Client: What surface does this 93-residue minibinder cover on its target, a lysozyme from Alcaligenes?

Target: MDLKTKLGAGVVSAAIALVAAWEGRSLIAYVDPVGIPTICDGYTQGVKLGDMVSPQRCDALTEQEVRRALSVVDRSVSYPLPDEVRVALSSFVYNVGAGAYANSTLLRKLRVRDIAGACQELDRWVYAGGRKLRGLERRRQAERQLCLSSLH

Starting binder: SGAAEAEARRKLRLYAEELRLLRARYPRLQKRASPPVVEQFKRLLEALEFPFARFERATNAGDQGRAEVFAFHYELLRDSMRAYVRKLDRMGL

Consultant: It covers a mostly helical face that brings together stretches near both ends of the lysozyme chain and a few residues from the middle. The binder's second and third helices make most of the contact. All structures and binding outcomes here come from a prediction model, and none is measured.

Client: What happens with R to I at position 43?

Consultant: Computed binding goes up sharply, and this variant becomes the current lead. On the binder's second helix, R43 forms a salt bridge with target E63 but also sits near the positive charge of target R67. I43 instead packs against target S13 and I16. Compact nonpolar packing, with the repulsion removed, is probably worth more here than the salt bridge.

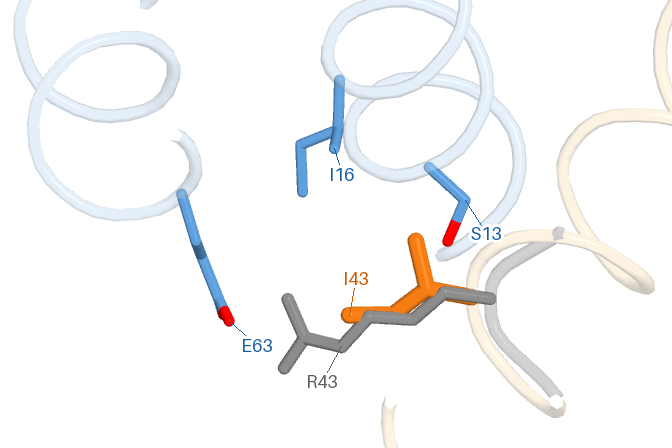
R to I at position 43, with the old side chain gray, the new one orange, and target S13, I16 and E63 blue. In every panel, a dashed line is a polar contact in that particular model; the text goes by what most predictions agree on, which may be fewer bonds.

Client: And R to H at position 54?

Consultant: That is a large predicted loss. R54, also on the second helix, lies against target E84 and forms a salt bridge with it. With H54, the binder has no reliable placement on the target. Histidine is shorter and mostly neutral, so it likely cannot maintain that pairing.

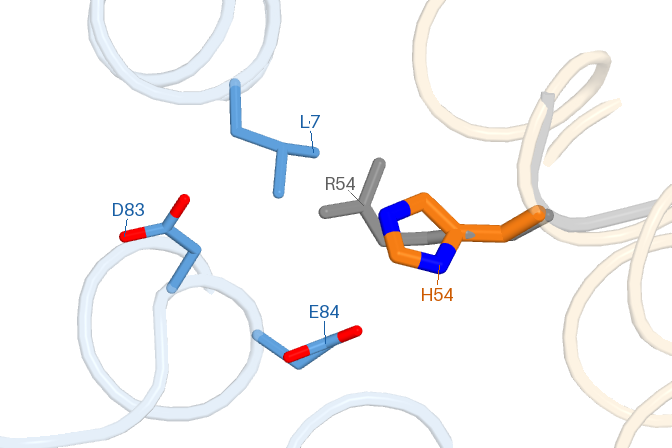
R to H at position 54, beside target L7, D83 and E84.

Client: What about K to G at position 42 together with L to K at position 76?

Consultant: The calculation strongly disfavors the pair. Binder K42 has no consistent target contact, while L76 on the third helix rests on target A21 and W22. The variant's binding position is uncertain. Lysine would bring a charge onto a nonpolar patch, and glycine could loosen the second helix, so either substitution might be responsible.

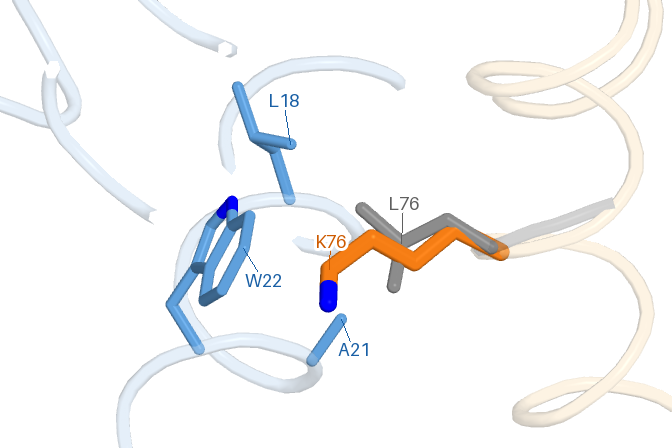
L to K at position 76, overlaid on the earlier design's pose, with target L18, A21 and W22.

Client: How does Q to K at position 40 fare?

Consultant: It comes out far behind in the prediction. Q40 on the second helix packs against target D59. Lysine keeps that contact and adds a salt bridge, but it also approaches target R25, and the binder shifts. Repulsion or the shift may outweigh the new pairing, so a salt bridge has to be judged together with its neighbors.

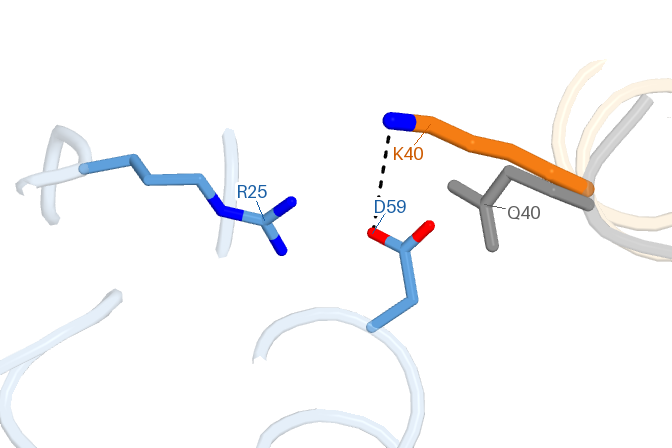
Q to K at position 40, with target R25 and D59.

Client: What does R to S at position 66 do?

Consultant: Computed binding drops steeply. From the third helix, R66 makes hydrogen bonds to the backbone of target S149 and L151, near the chain's end. Serine only grazes S149, and is presumably too short to reach those backbone groups.

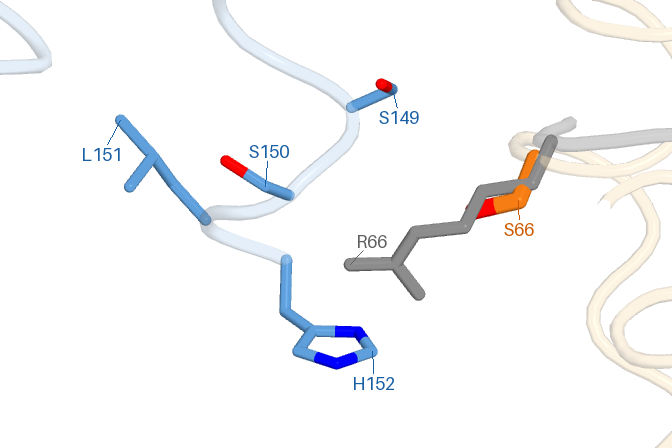
R to S at position 66, near target S149, S150, L151 and H152.

Client: Suppose E to K at position 39 comes with F to Y at position 70?

Consultant: That gives a large predicted gain, and both substitutions join the current lead. On the second helix, E39 has no lasting contact, whereas K39 forms a salt bridge with target E63. On the third, F70 touches target E84 and S149, while Y70 packs against S149 and adds a hydrogen bond to it. Both new interactions plausibly help, but their shares cannot be separated.

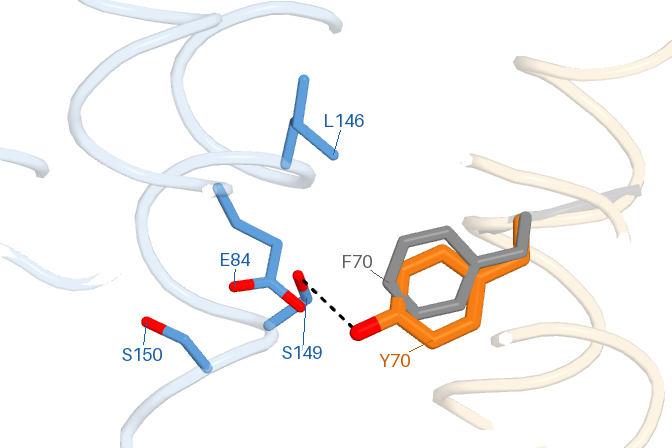
F to Y at position 70, with target E84, L146, S149 and S150.

Client: And F to L at position 72?

Consultant: It is predicted to bind worse than the current lead. F72 on the third helix sits against target A142, while leucine merely brushes target Q145. Binder R66 also loses a hydrogen bond to target H152. The aromatic ring seems to fill space that leucine cannot.

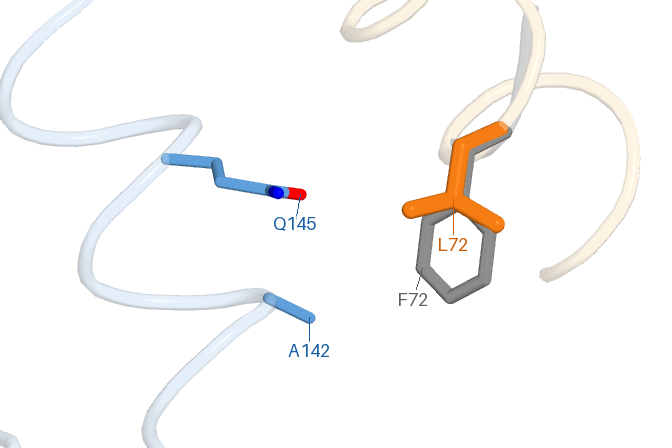
F to L at position 72, beside target A142 and Q145.

Client: What about E to F at position 49 plus L to Y at position 76?

Consultant: The predicted loss is large. In the current lead, E49 on the second helix touches target A9, and L76 covers target A21 and W22. The variant yields no trustworthy arrangement of the complex. Tyrosine may be too bulky or polar for that patch. Both this and the lysine variant fit a preference for leucine at 76, though each carries another substitution that could explain its result.

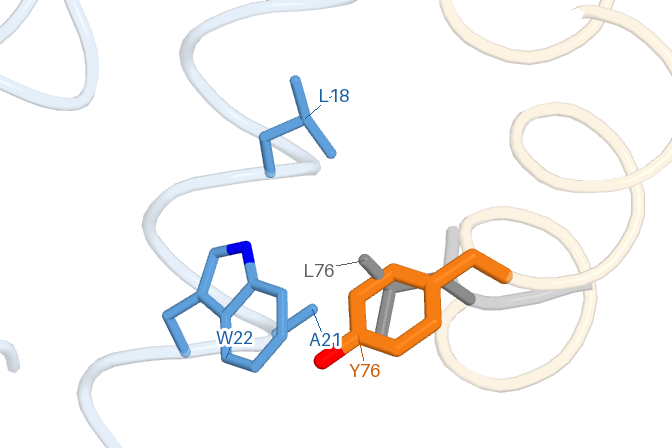
L to Y at position 76, with target L18, A21 and W22.

Client: How does S to W at position 80 turn out?

Consultant: It is heavily disfavored by the calculation. S80 on the third helix only skims target A21, whereas tryptophan packs against target A20 and R25. Those added contacts do not explain the loss, though the large ring might disturb how the helix sits.

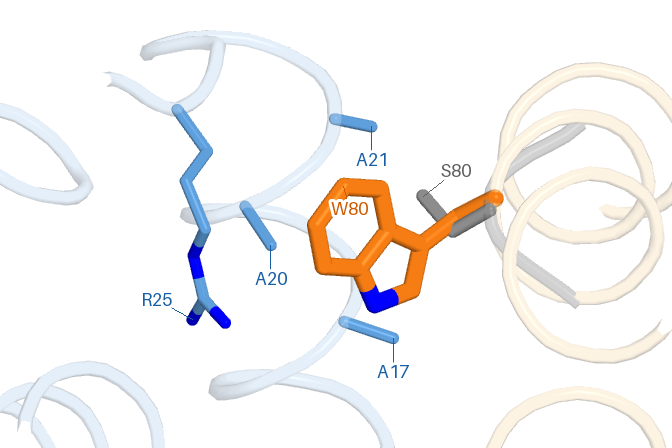
S to W at position 80, near target A17, A20, A21 and R25.

Client: What if R to F at position 23 is combined with R to H at position 54?

Consultant: This variant is predicted to bind far worse. R23 on the first helix has no regular target contact in the current lead, while R54 still pairs with target E84. With both replaced, the binder cannot be placed with confidence. H54 alone gives a large predicted loss in an earlier lead, so it may be enough here, and the effect of F23 is unknown.

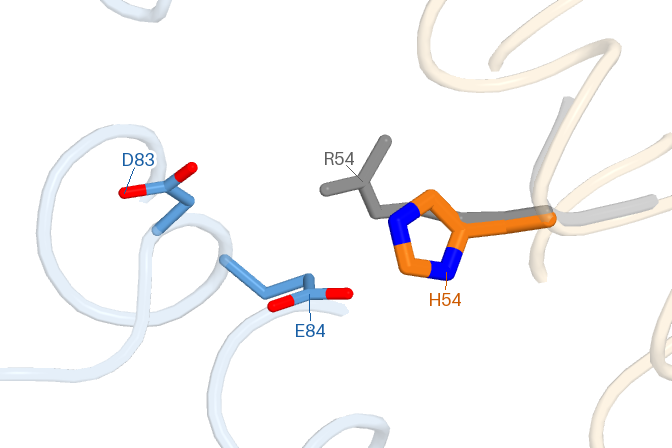
R to H at position 54, superimposed on the earlier design's pose, with target D83 and E84.

Client: And A to E at position 24?

Consultant: Computed binding stays about level, and the substitution is not kept. Neither side chain at this first-helix position holds a contact with the target. The hydrogen bond from binder R66 to target H152 disappears, which suggests that this particular bond matters little.

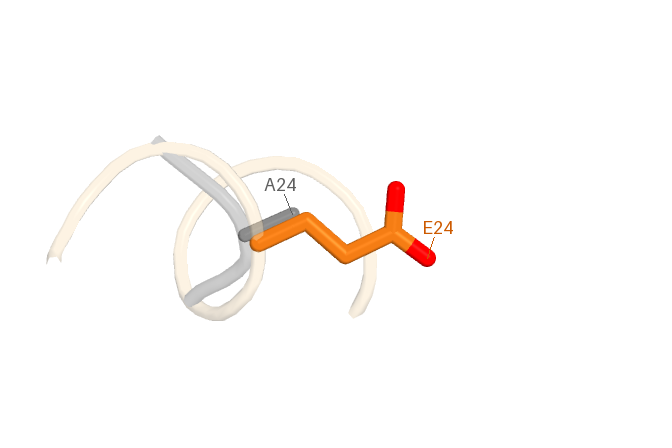
A to E at position 24, with no target residue close enough to draw.

Client: What comes of I to A at position 43?

Consultant: It falls far behind in the prediction. I43 packs against target S13 and I16, and with alanine no dependable binding position emerges. A methyl group is probably too small to fill the space. Together with the arginine comparison, this points to a need for nonpolar bulk.

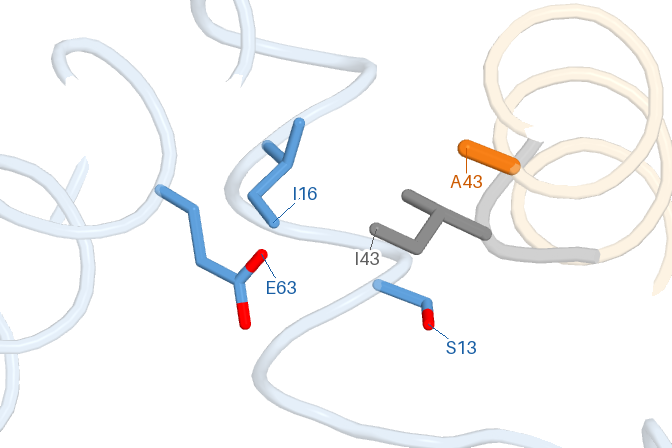
I to A at position 43, with target S13, I16 and E63.

Client: How about P to F at position 51?

Consultant: The calculation favors it, and it is carried forward in the current lead. P51 on the second helix makes no persistent contact, but F51 packs against target L146. Elsewhere, binder P36 gains contact with target Q56, binder F72 reaches target W22, and binder F50 trades target E84 for V11. The benefit may come from the new nonpolar packing, from removing a proline that strains the helix, or from both.

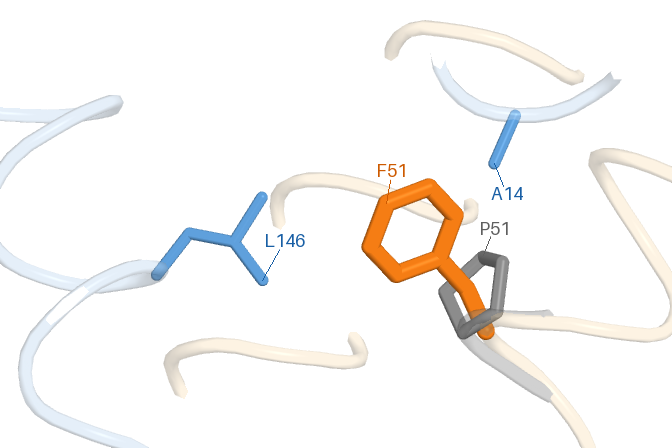
P to F at position 51, beside target A14 and L146.

Client: What does E to L at position 49 change?

Consultant: The prediction is essentially unchanged, so E49 stays. In this lead, neither glutamate nor leucine engages the target consistently, which may be why the position accepts both.

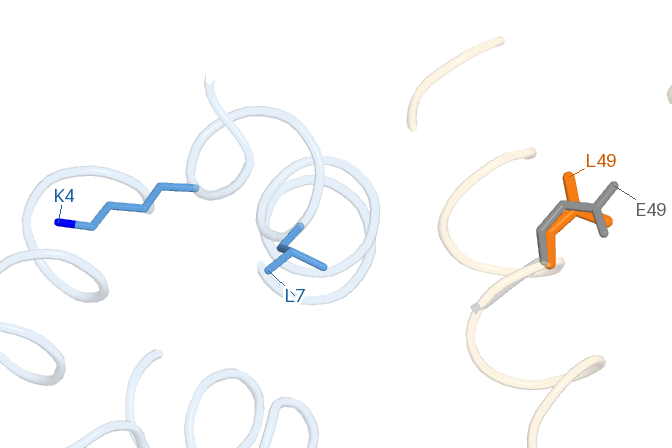
E to L at position 49, with target K4 and L7.

Client: And F to T at position 50 along with S to Q at position 80?

Consultant: Computed binding goes down a long way. F50 on the second helix spreads across target G10, V11, A14, D83 and V87. Threonine retains only G10, adding a hydrogen bond to its backbone, while binder Q80 packs against target A21. Binder F51 picks up target A14, and binder Y70 loses its hydrogen bond to the backbone of target S149 while gaining packing and a hydrogen bond with target E84. Losing the ring's broad coverage is the likeliest cause, but Q80 may contribute.

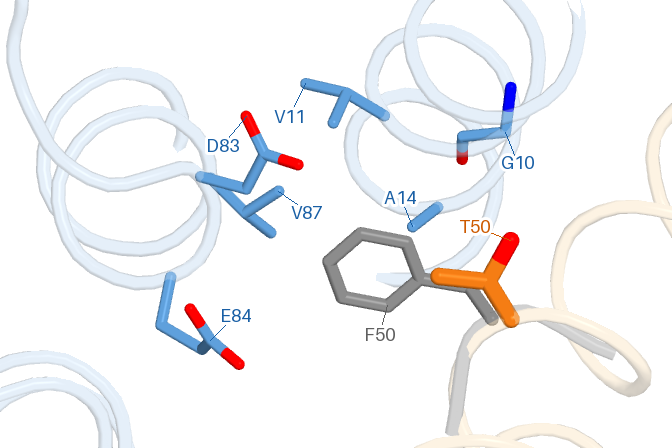
F to T at position 50, among target G10, V11, A14, D83, E84 and V87.

Client: What about L to E at position 14 with R to Q at position 78?

Consultant: The variant roughly ties with the current lead in the prediction, and neither substitution is kept. These positions, on the first and third helices, have no sustained target contact before or after.

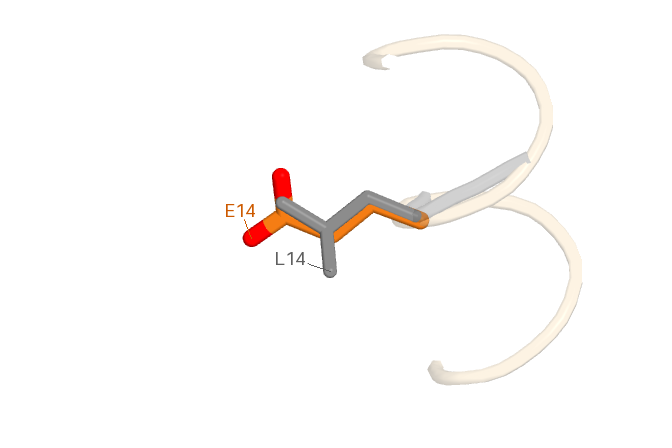
L to E at position 14, with no target residue near enough to show.

Client: Which design comes out best overall?

Consultant: The one with E to K at position 39, R to I at position 43, P to F at position 51 and F to Y at position 70. It is predicted to bind far better than the start, and its interface is modelled with confidence.

Its sequence is: SGAAEAEARRKLRLYAEELRLLRARYPRLQKRASPPVVKQFKILLEALEFFFARFERATNAGDQGRAEVYAFHYELLRDSMRAYVRKLDRMGL

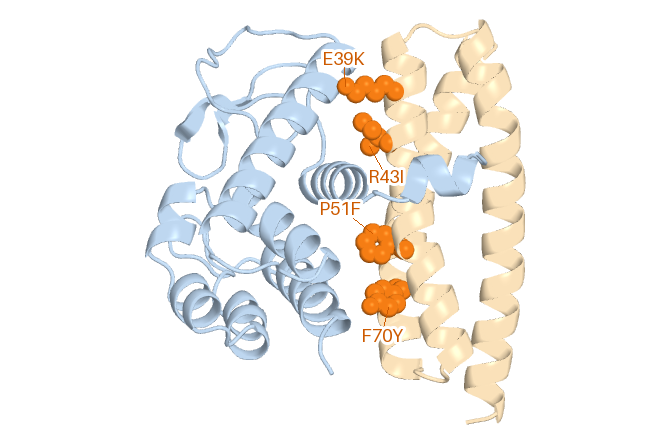
The whole final complex, with the target pale blue, the binder pale orange, and side chains that differ from the start as orange spheres.

Client: So what does this target want from a binder?

Consultant: The predictions favor fitted nonpolar packing from two helices. On the binder's second helix, that means isoleucine at 43 against target S13 and I16, and phenylalanines at 50 and 51 against the V11, A14 and V87 patch and L146. On the third, it means an aromatic ring at 72 by target W22 and A142, and probably leucine at 76 on target A21 and W22.

They also favor long, positive side chains around that packing: binder R54 for target D83 and E84, and binder R66 for the target backbone at S149 and L151. Binder K39 and Y70, which meet target E63 and S149, are favored as a pair. Binder E46, V69, H73 and L77 also line the modelled interface, though no variant tests them.

The calculation disfavors shrinking the side chains at 43, 54, 66 and 72, and probably 50. It also argues against proline at 51, tryptophan at 80, and positive charges beside target arginines, as at 40 and 43, even where a salt bridge forms.